# Fitting a minibinder to the sheet edge of PurS

The binder covers an exposed strand at the edge of the target's β-sheet, part of that sheet's face, and a neighbouring helix and loop. The target is PurS, a subunit of phosphoribosylformylglycinamidine synthase, from a Deltaproteobacteria bacterium. All structures and binding changes here are computed predictions, not experimental observations.

Target sequence: MKRSPSSRNDPDPSAKPTLRVEVRILPHPDLHHPEGETVRRALREFGLEGVEELFVGRLIVFTLQGESVAQARRRVEAICRSFLVNPVMETFTLSIEAVG

Starting binder: MSLEEAIEKFRKKVKKAVKKFYKEFFGIEVDVEAEVDAEEKDGKLKLEAELDVKDSSGEYLHVISMKFAPISKKDFYKYVLKN

The 83-residue binder lays its first helix against the target's helix and pairs its third strand with the sheet edge. Every edit is to the binder, and each candidate is built from and compared with the current lead, initially the starting design.

## Around the target's loop

Problem: What is the predicted net effect on binding of Lys9→Glu with Ala69→Gly?

Solution: Essentially none, so the current lead stays. Helix position 9 makes no steady target contact with either charge. In the loop, Ala69 has a backbone hydrogen bond to target Gly50 and rests against Glu52, whereas glycine only grazes them. A new salt bridge from binder Lys67 to target Glu53 may help compensate.

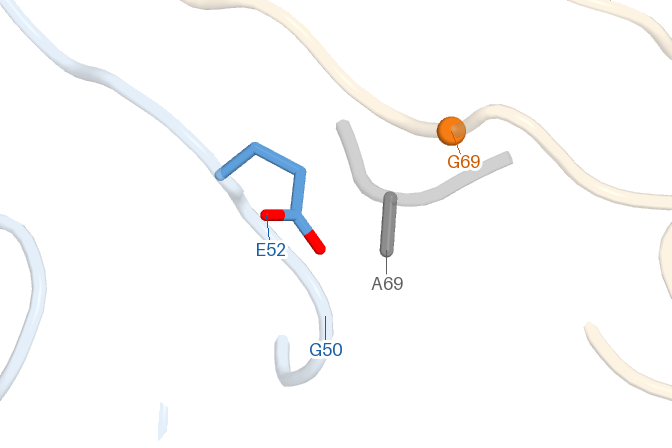
Ala69→Gly near target Gly50 and Glu52, with the old side chain gray, the new one orange and target residues blue. Throughout, dashed lines are the polar contacts of just the one model drawn; the text counts only contacts that most of the models share.

Problem: Is the variant with Val14→Lys and Lys20→Arg a weaker or stronger partner?

Solution: Far weaker, the model predicts, and it finds no reliable binding arrangement. In the current lead, these helix residues touch target Leu48 and Phe46, respectively. Arginine preserves the charge at 20, so the likelier culprit is lysine bringing a charge against nonpolar Leu48.

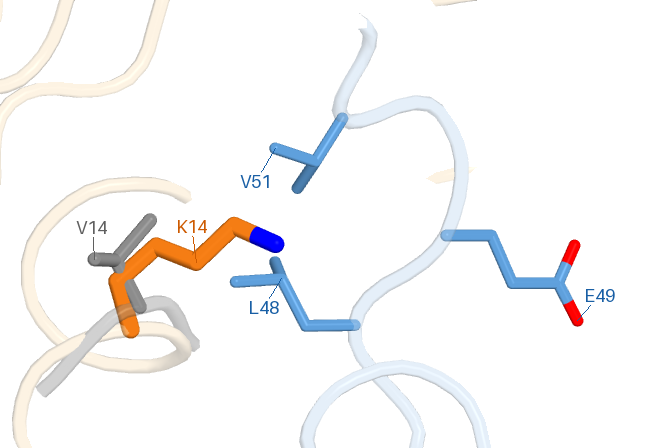
Val14→Lys overlaid on the earlier design's pose, near target Leu48, Glu49 and Val51.

## Along the paired strands

Problem: Could Glu24→Arg, Val63→Pro and Ile64→Tyr cost the binder some of its grip?

Solution: Yes, the predicted grip loosens greatly, and the complex becomes uncertain. Binder Glu24 lies against target Phe46, and Ile64 against Leu54. Val63 covers target Arg24, Leu26 and Leu59 while hydrogen-bonding to the Gly57 backbone. Proline lacks a backbone NH and could disrupt this pairing, although the other edits may contribute.

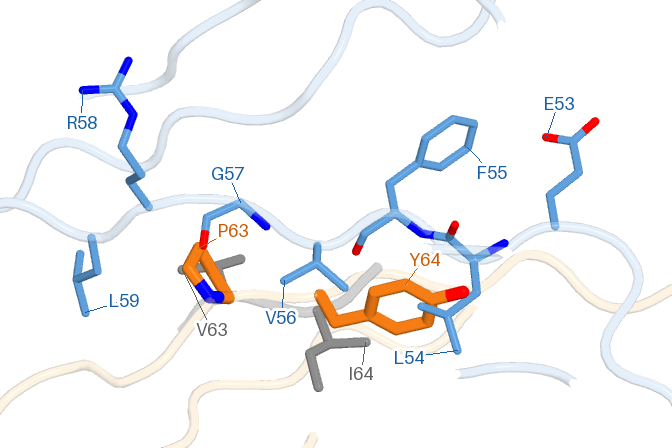
Val63→Pro and Ile64→Tyr overlaid on the earlier design's pose, along target Glu53 to Leu59.

Problem: What happens to predicted binding overall with Val63→Gln and Met66→Lys?

Solution: It suffers a large loss, with no trustworthy placement of the binder. Both edits put polar groups where the strand has nonpolar contacts. Met66 nestles among target Leu48, Val51 and Leu54, where stripping water from a charged lysine would probably be costly.

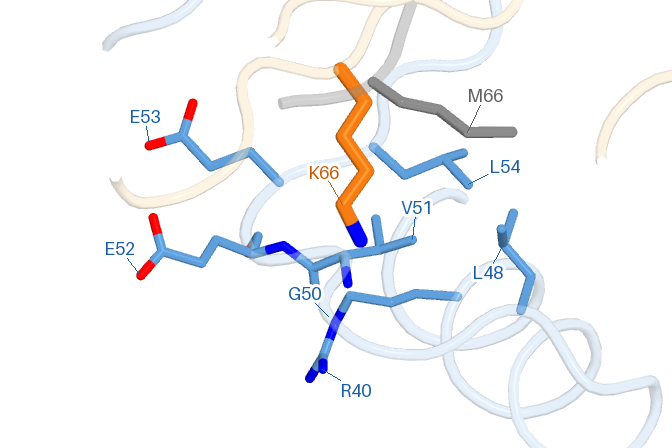
Met66→Lys overlaid on the earlier design's pose, near target Leu48, Val51 and Leu54.

Problem: Do Phe25→Tyr and Val63→Leu make a weaker or stronger partner?

Solution: Stronger, it appears from the prediction, and this candidate becomes the current lead. On the helix, Tyr25 keeps phenylalanine's contacts with target Ala42 and Phe46. Leu63 retains target Arg24, Leu26 and the backbone bond to Gly57, and trades Leu59 for packing against Gly57 and Arg58. Its longer nonpolar side chain may fit better, but neither edit is tested alone.

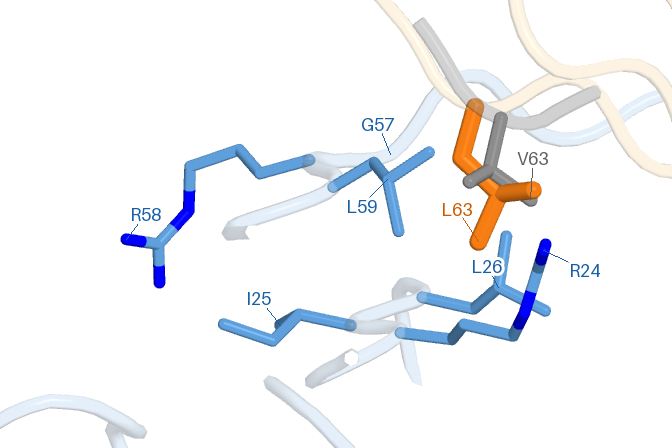
Val63→Leu among target Arg24, Leu26, Gly57, Arg58 and Leu59.

Problem: Could Ile64→Met with Phe68→Tyr loosen the binder's hold?

Solution: Yes, the predicted hold loosens, and the current lead stays. Tyr68 keeps phenylalanine's contacts with target Leu48, Gly50 and Val51. Position 64, however, leaves target Leu54 for Val39, and binder Met66 loses Leu43 and Val51. Flexible methionine may support this nonpolar cluster less well than isoleucine, whose branched shape suits a strand.

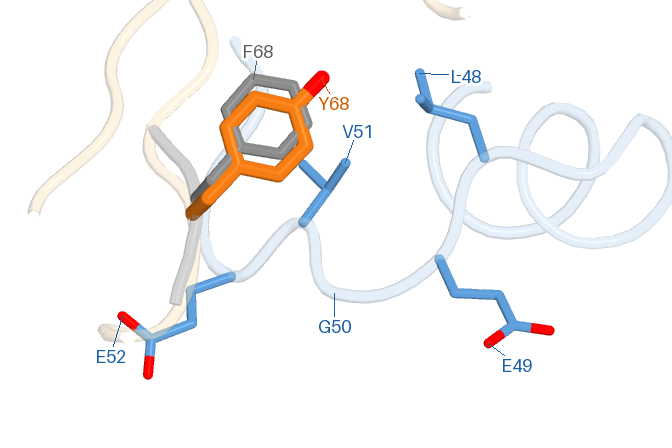
Phe68→Tyr beside target Leu48, Gly50 and Val51.

Problem: What net effect is expected from Ile64→Met, Met66→Arg and Lys67→His?

Solution: A large loss in predicted binding, without a dependable model of the complex. In the current lead, Ile64 touches target Leu54, Lys67 pairs with the Glu52 and Glu53 backbone, and Met66 contacts Leu43, Leu48, Val51 and Leu54. A positive charge in that oily patch is again a suspect, though again it does not come alone.

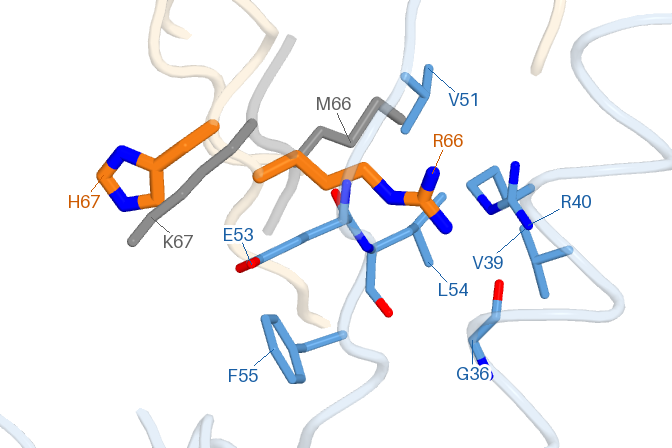
Met66→Arg and Lys67→His overlaid on the earlier design's pose, near target Val39, Val51, Glu53, Leu54 and Phe55.

## Across the helix and sheet faces

Problem: Is the variant with Ala17→Ser, Phe21→Asn and Lys67→Arg a weaker or stronger partner?

Solution: Apparently neither, by prediction, so it is set aside. Ser17 still touches target Leu48 and adds a hydrogen bond to the Phe46 backbone. Asn21 keeps target Phe46 but exchanges Val39 and Ala42 for Leu43. Arg67 preserves the strand pairing and adds salt bridges to target Glu52 and Glu53. These polar gains may offset losing the aromatic ring.

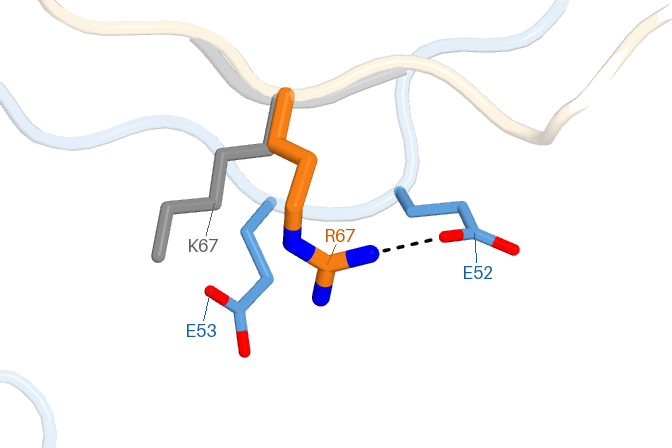
Lys67→Arg beside target Glu52 and Glu53.

Problem: Could Asp52→Val with Met66→Ala cost the binder some grip?

Solution: No, the predicted grip stays about as before, and so does the current lead. On the second strand, Val52 keeps aspartate's contact with target Leu59 but loses the salt bridge to Arg24. Ala66 retains only target Leu54 from methionine's patch. This suggests that shrinking position 66 is easier to tolerate than charging it.

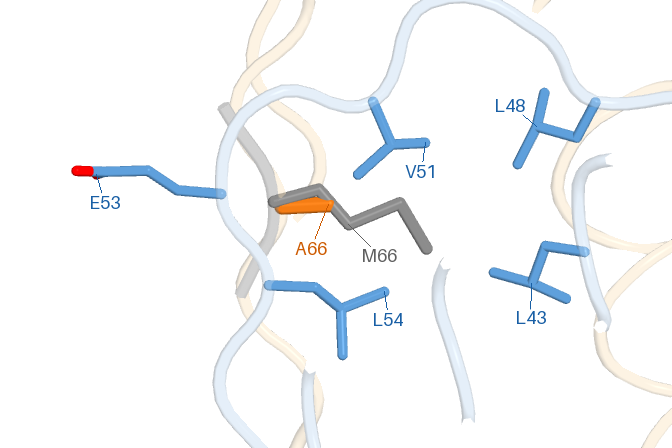
Met66→Ala near target Leu43, Leu48, Val51 and Leu54.

Problem: What is the predicted net effect of Glu50→Ala with Tyr60→Leu?

Solution: A large loss. Binder Glu50, on the second strand, only brushes target Arg24 and Leu26, and alanine makes no steady contact. Loop residue Tyr60 hydrogen-bonds to target Arg20 and lies on Leu59 and Val61, whereas leucine keeps only Leu59. Losing the ring and hydroxyl is the more visible explanation, but removing a negative charge near target Arg24 may also matter.

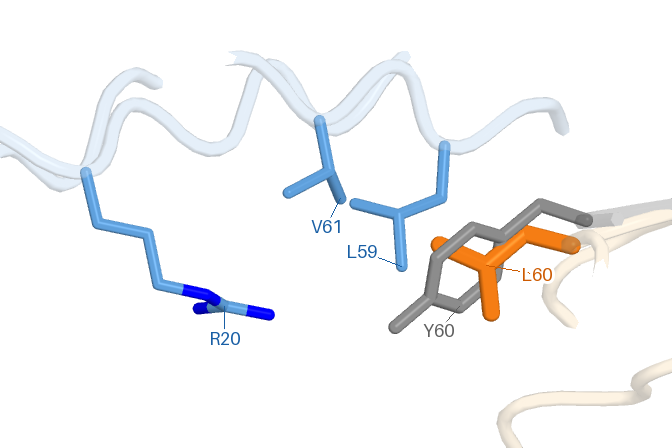
Tyr60→Leu near target Arg20, Leu59 and Val61.

Problem: Do Val14→Gly and Ala69→Lys give a weaker or stronger partner?

Solution: Neither, the model suggests, so the current lead stands. Gly14 hardly reaches target Leu48, and binder Ala17 loses that contact too. Lys69 keeps the backbone bond to target Gly50, which needs no particular side chain. Position 14 seems to tolerate lost bulk, so lost packing alone probably does not explain the earlier lysine result.

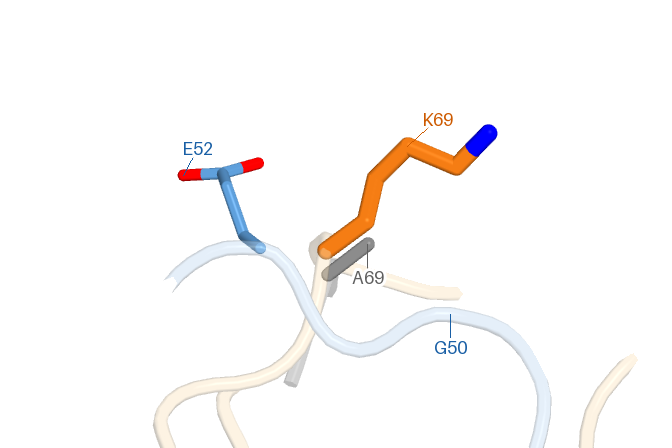
Ala69→Lys near target Gly50 and Glu52.

## Beside the target's Arg24 and Leu26

Problem: Could Phe21→Tyr with Leu63→Asp weaken the binder's grip?

Solution: Yes, the predicted grip weakens. Tyr21 preserves the contacts with target Val39, Ala42 and Phe46. Asp63 keeps its backbone bond and forms a salt bridge with target Arg24, but gives up packing on Leu26, Gly57 and Arg58. Binder Ser65 also loses Leu26. The charge pair apparently cannot repay the lost nonpolar cover.

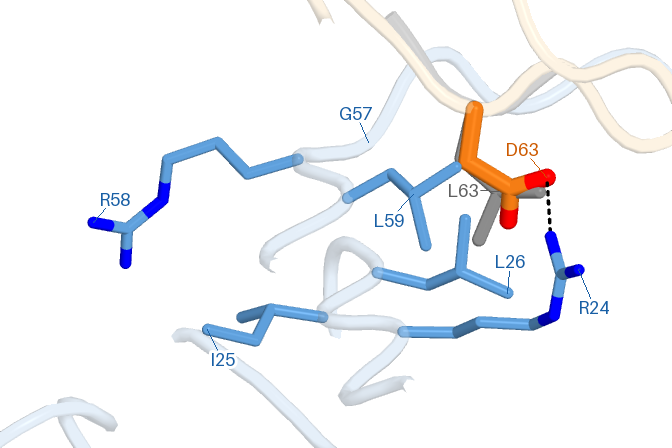
Leu63→Asp among target Arg24, Leu26, Gly57 and Arg58.

Problem: How do Leu63→Lys and Lys67→Gln change predicted binding overall?

Solution: They bring a large loss. Lys63 keeps most of leucine's contacts but puts a positive charge close to target Arg24. Gln67 maintains the backbone pairing and loses its packing against target Glu53. Repulsion at 63 is a plausible cause, and the current lead keeps its leucine.

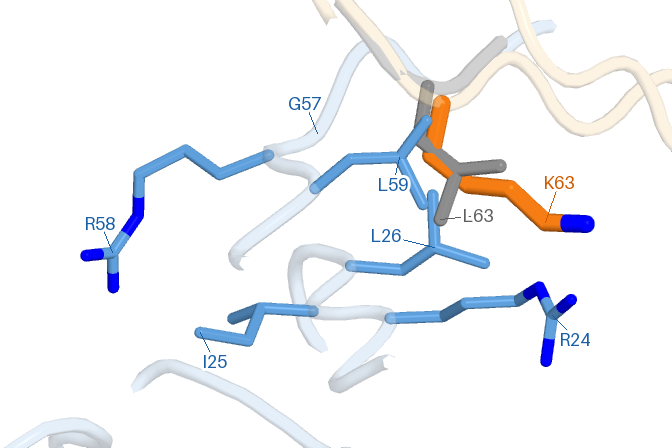
Leu63→Lys among target Arg24, Leu26, Gly57 and Arg58.

## The rim of the interface

Problem: Is the variant with Glu24→Lys and Lys82→Arg a weaker or stronger partner?

Solution: Neither, as modelled, and it is not carried forward. Binder Lys24 still lies against target Phe46 and gains a salt bridge to Glu45. Binder Tyr25 gains a hydrogen bond to Glu45 but loses Ala42. Near the chain's end, either residue at 82 just skims target Glu49. Water competes for exposed polar groups, which may limit the benefit.

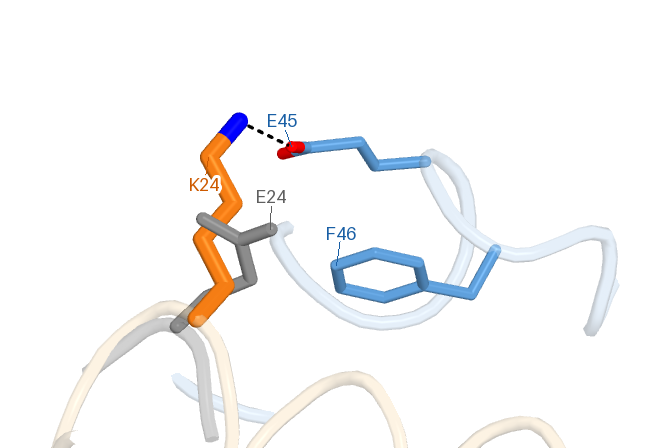
Glu24→Lys beside target Glu45 and Phe46.

Problem: Could Ala38→Val, His62→Pro and Ser65→Ala cost the binder some grip?

Solution: No, the predicted grip tightens, making this the current lead. Position 38, on the first strand, has no steady target contact before or after. Pro62 makes only glancing contact with target Val56, where histidine packs. Ala65 keeps serine's contact with target Leu26 and its backbone bond to Phe55.

Binder Phe21 gains target Leu43, but other contacts disappear, so the contacts do not clearly explain the gain. Valine may stabilize its strand, proline may stiffen the loop, and alanine may suit Leu26 better than a hydroxyl does.

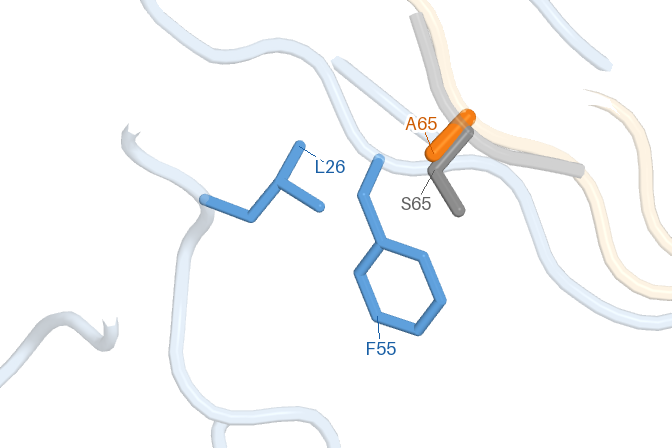
Ser65→Ala beside target Leu26 and Phe55.

Problem: What is the expected net effect of Glu24→Lys, Ala69→Lys and Lys82→Arg?

Solution: No appreciable change in predicted binding, so the current lead stays. Lys24 again bridges to target Glu45, Lys69 keeps the backbone bond to Gly50, and Arg82 now forms a salt bridge with Glu49. Meanwhile, binder Tyr25 loses target Ala42 and Met66 loses Leu43, perhaps cancelling the polar gains.

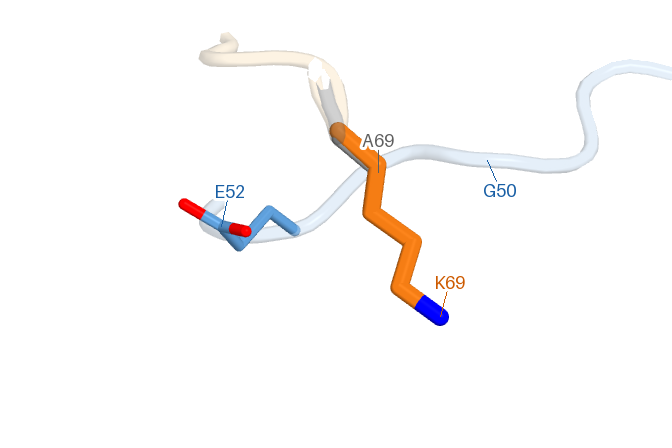
Ala69→Lys near target Gly50 and Glu52.

## The whole interface

The best design carries Phe25→Tyr, Ala38→Val, His62→Pro, Val63→Leu and Ser65→Ala. It is predicted to bind far better than the start, with a confidently modelled interface.

Final binder: MSLEEAIEKFRKKVKKAVKKFYKEYFGIEVDVEAEVDVEEKDGKLKLEAELDVKDSSGEYLPLIAMKFAPISKKDFYKYVLKN

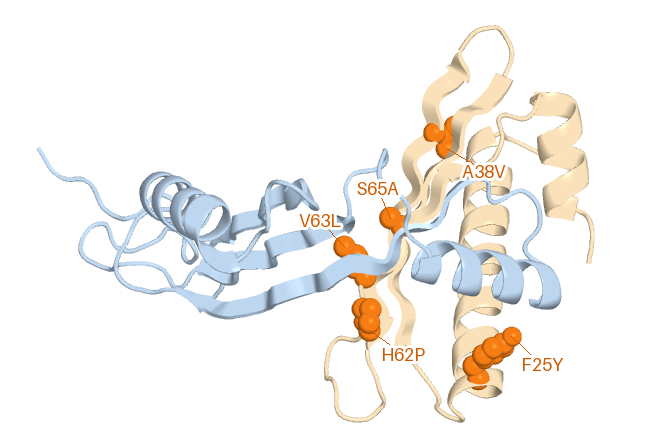
The final complex, with the target pale blue, the binder pale orange and side chains that differ from the start as orange spheres.

What does this target want? Since every candidate combines edits, preferences at single positions remain inferences. The predictions favor a strand whose backbone pairs with the target's edge through binder positions 63, 65 and 67, continuing into the loop at 69. They favor leucine at 63 and alanine at 65 over target Leu26, isoleucine at 64 against Leu54, and an uncharged, nonpolar residue at 66. They also favor keeping Tyr60 on target Leu59 and Val61, together with Glu50 near Arg24.

On the binder's helix, the best design covers target Phe46 with aromatic rings at 21 and 25, although asparagine at 21 is tolerated alongside added polar contacts. The predictions argue against proline, glutamine or either charge at 63, and against positive charges at 14 or 66 beside target Leu48. Extra salt bridges at the rim bring no clear predicted gain, so the nonpolar contacts and paired backbone come first.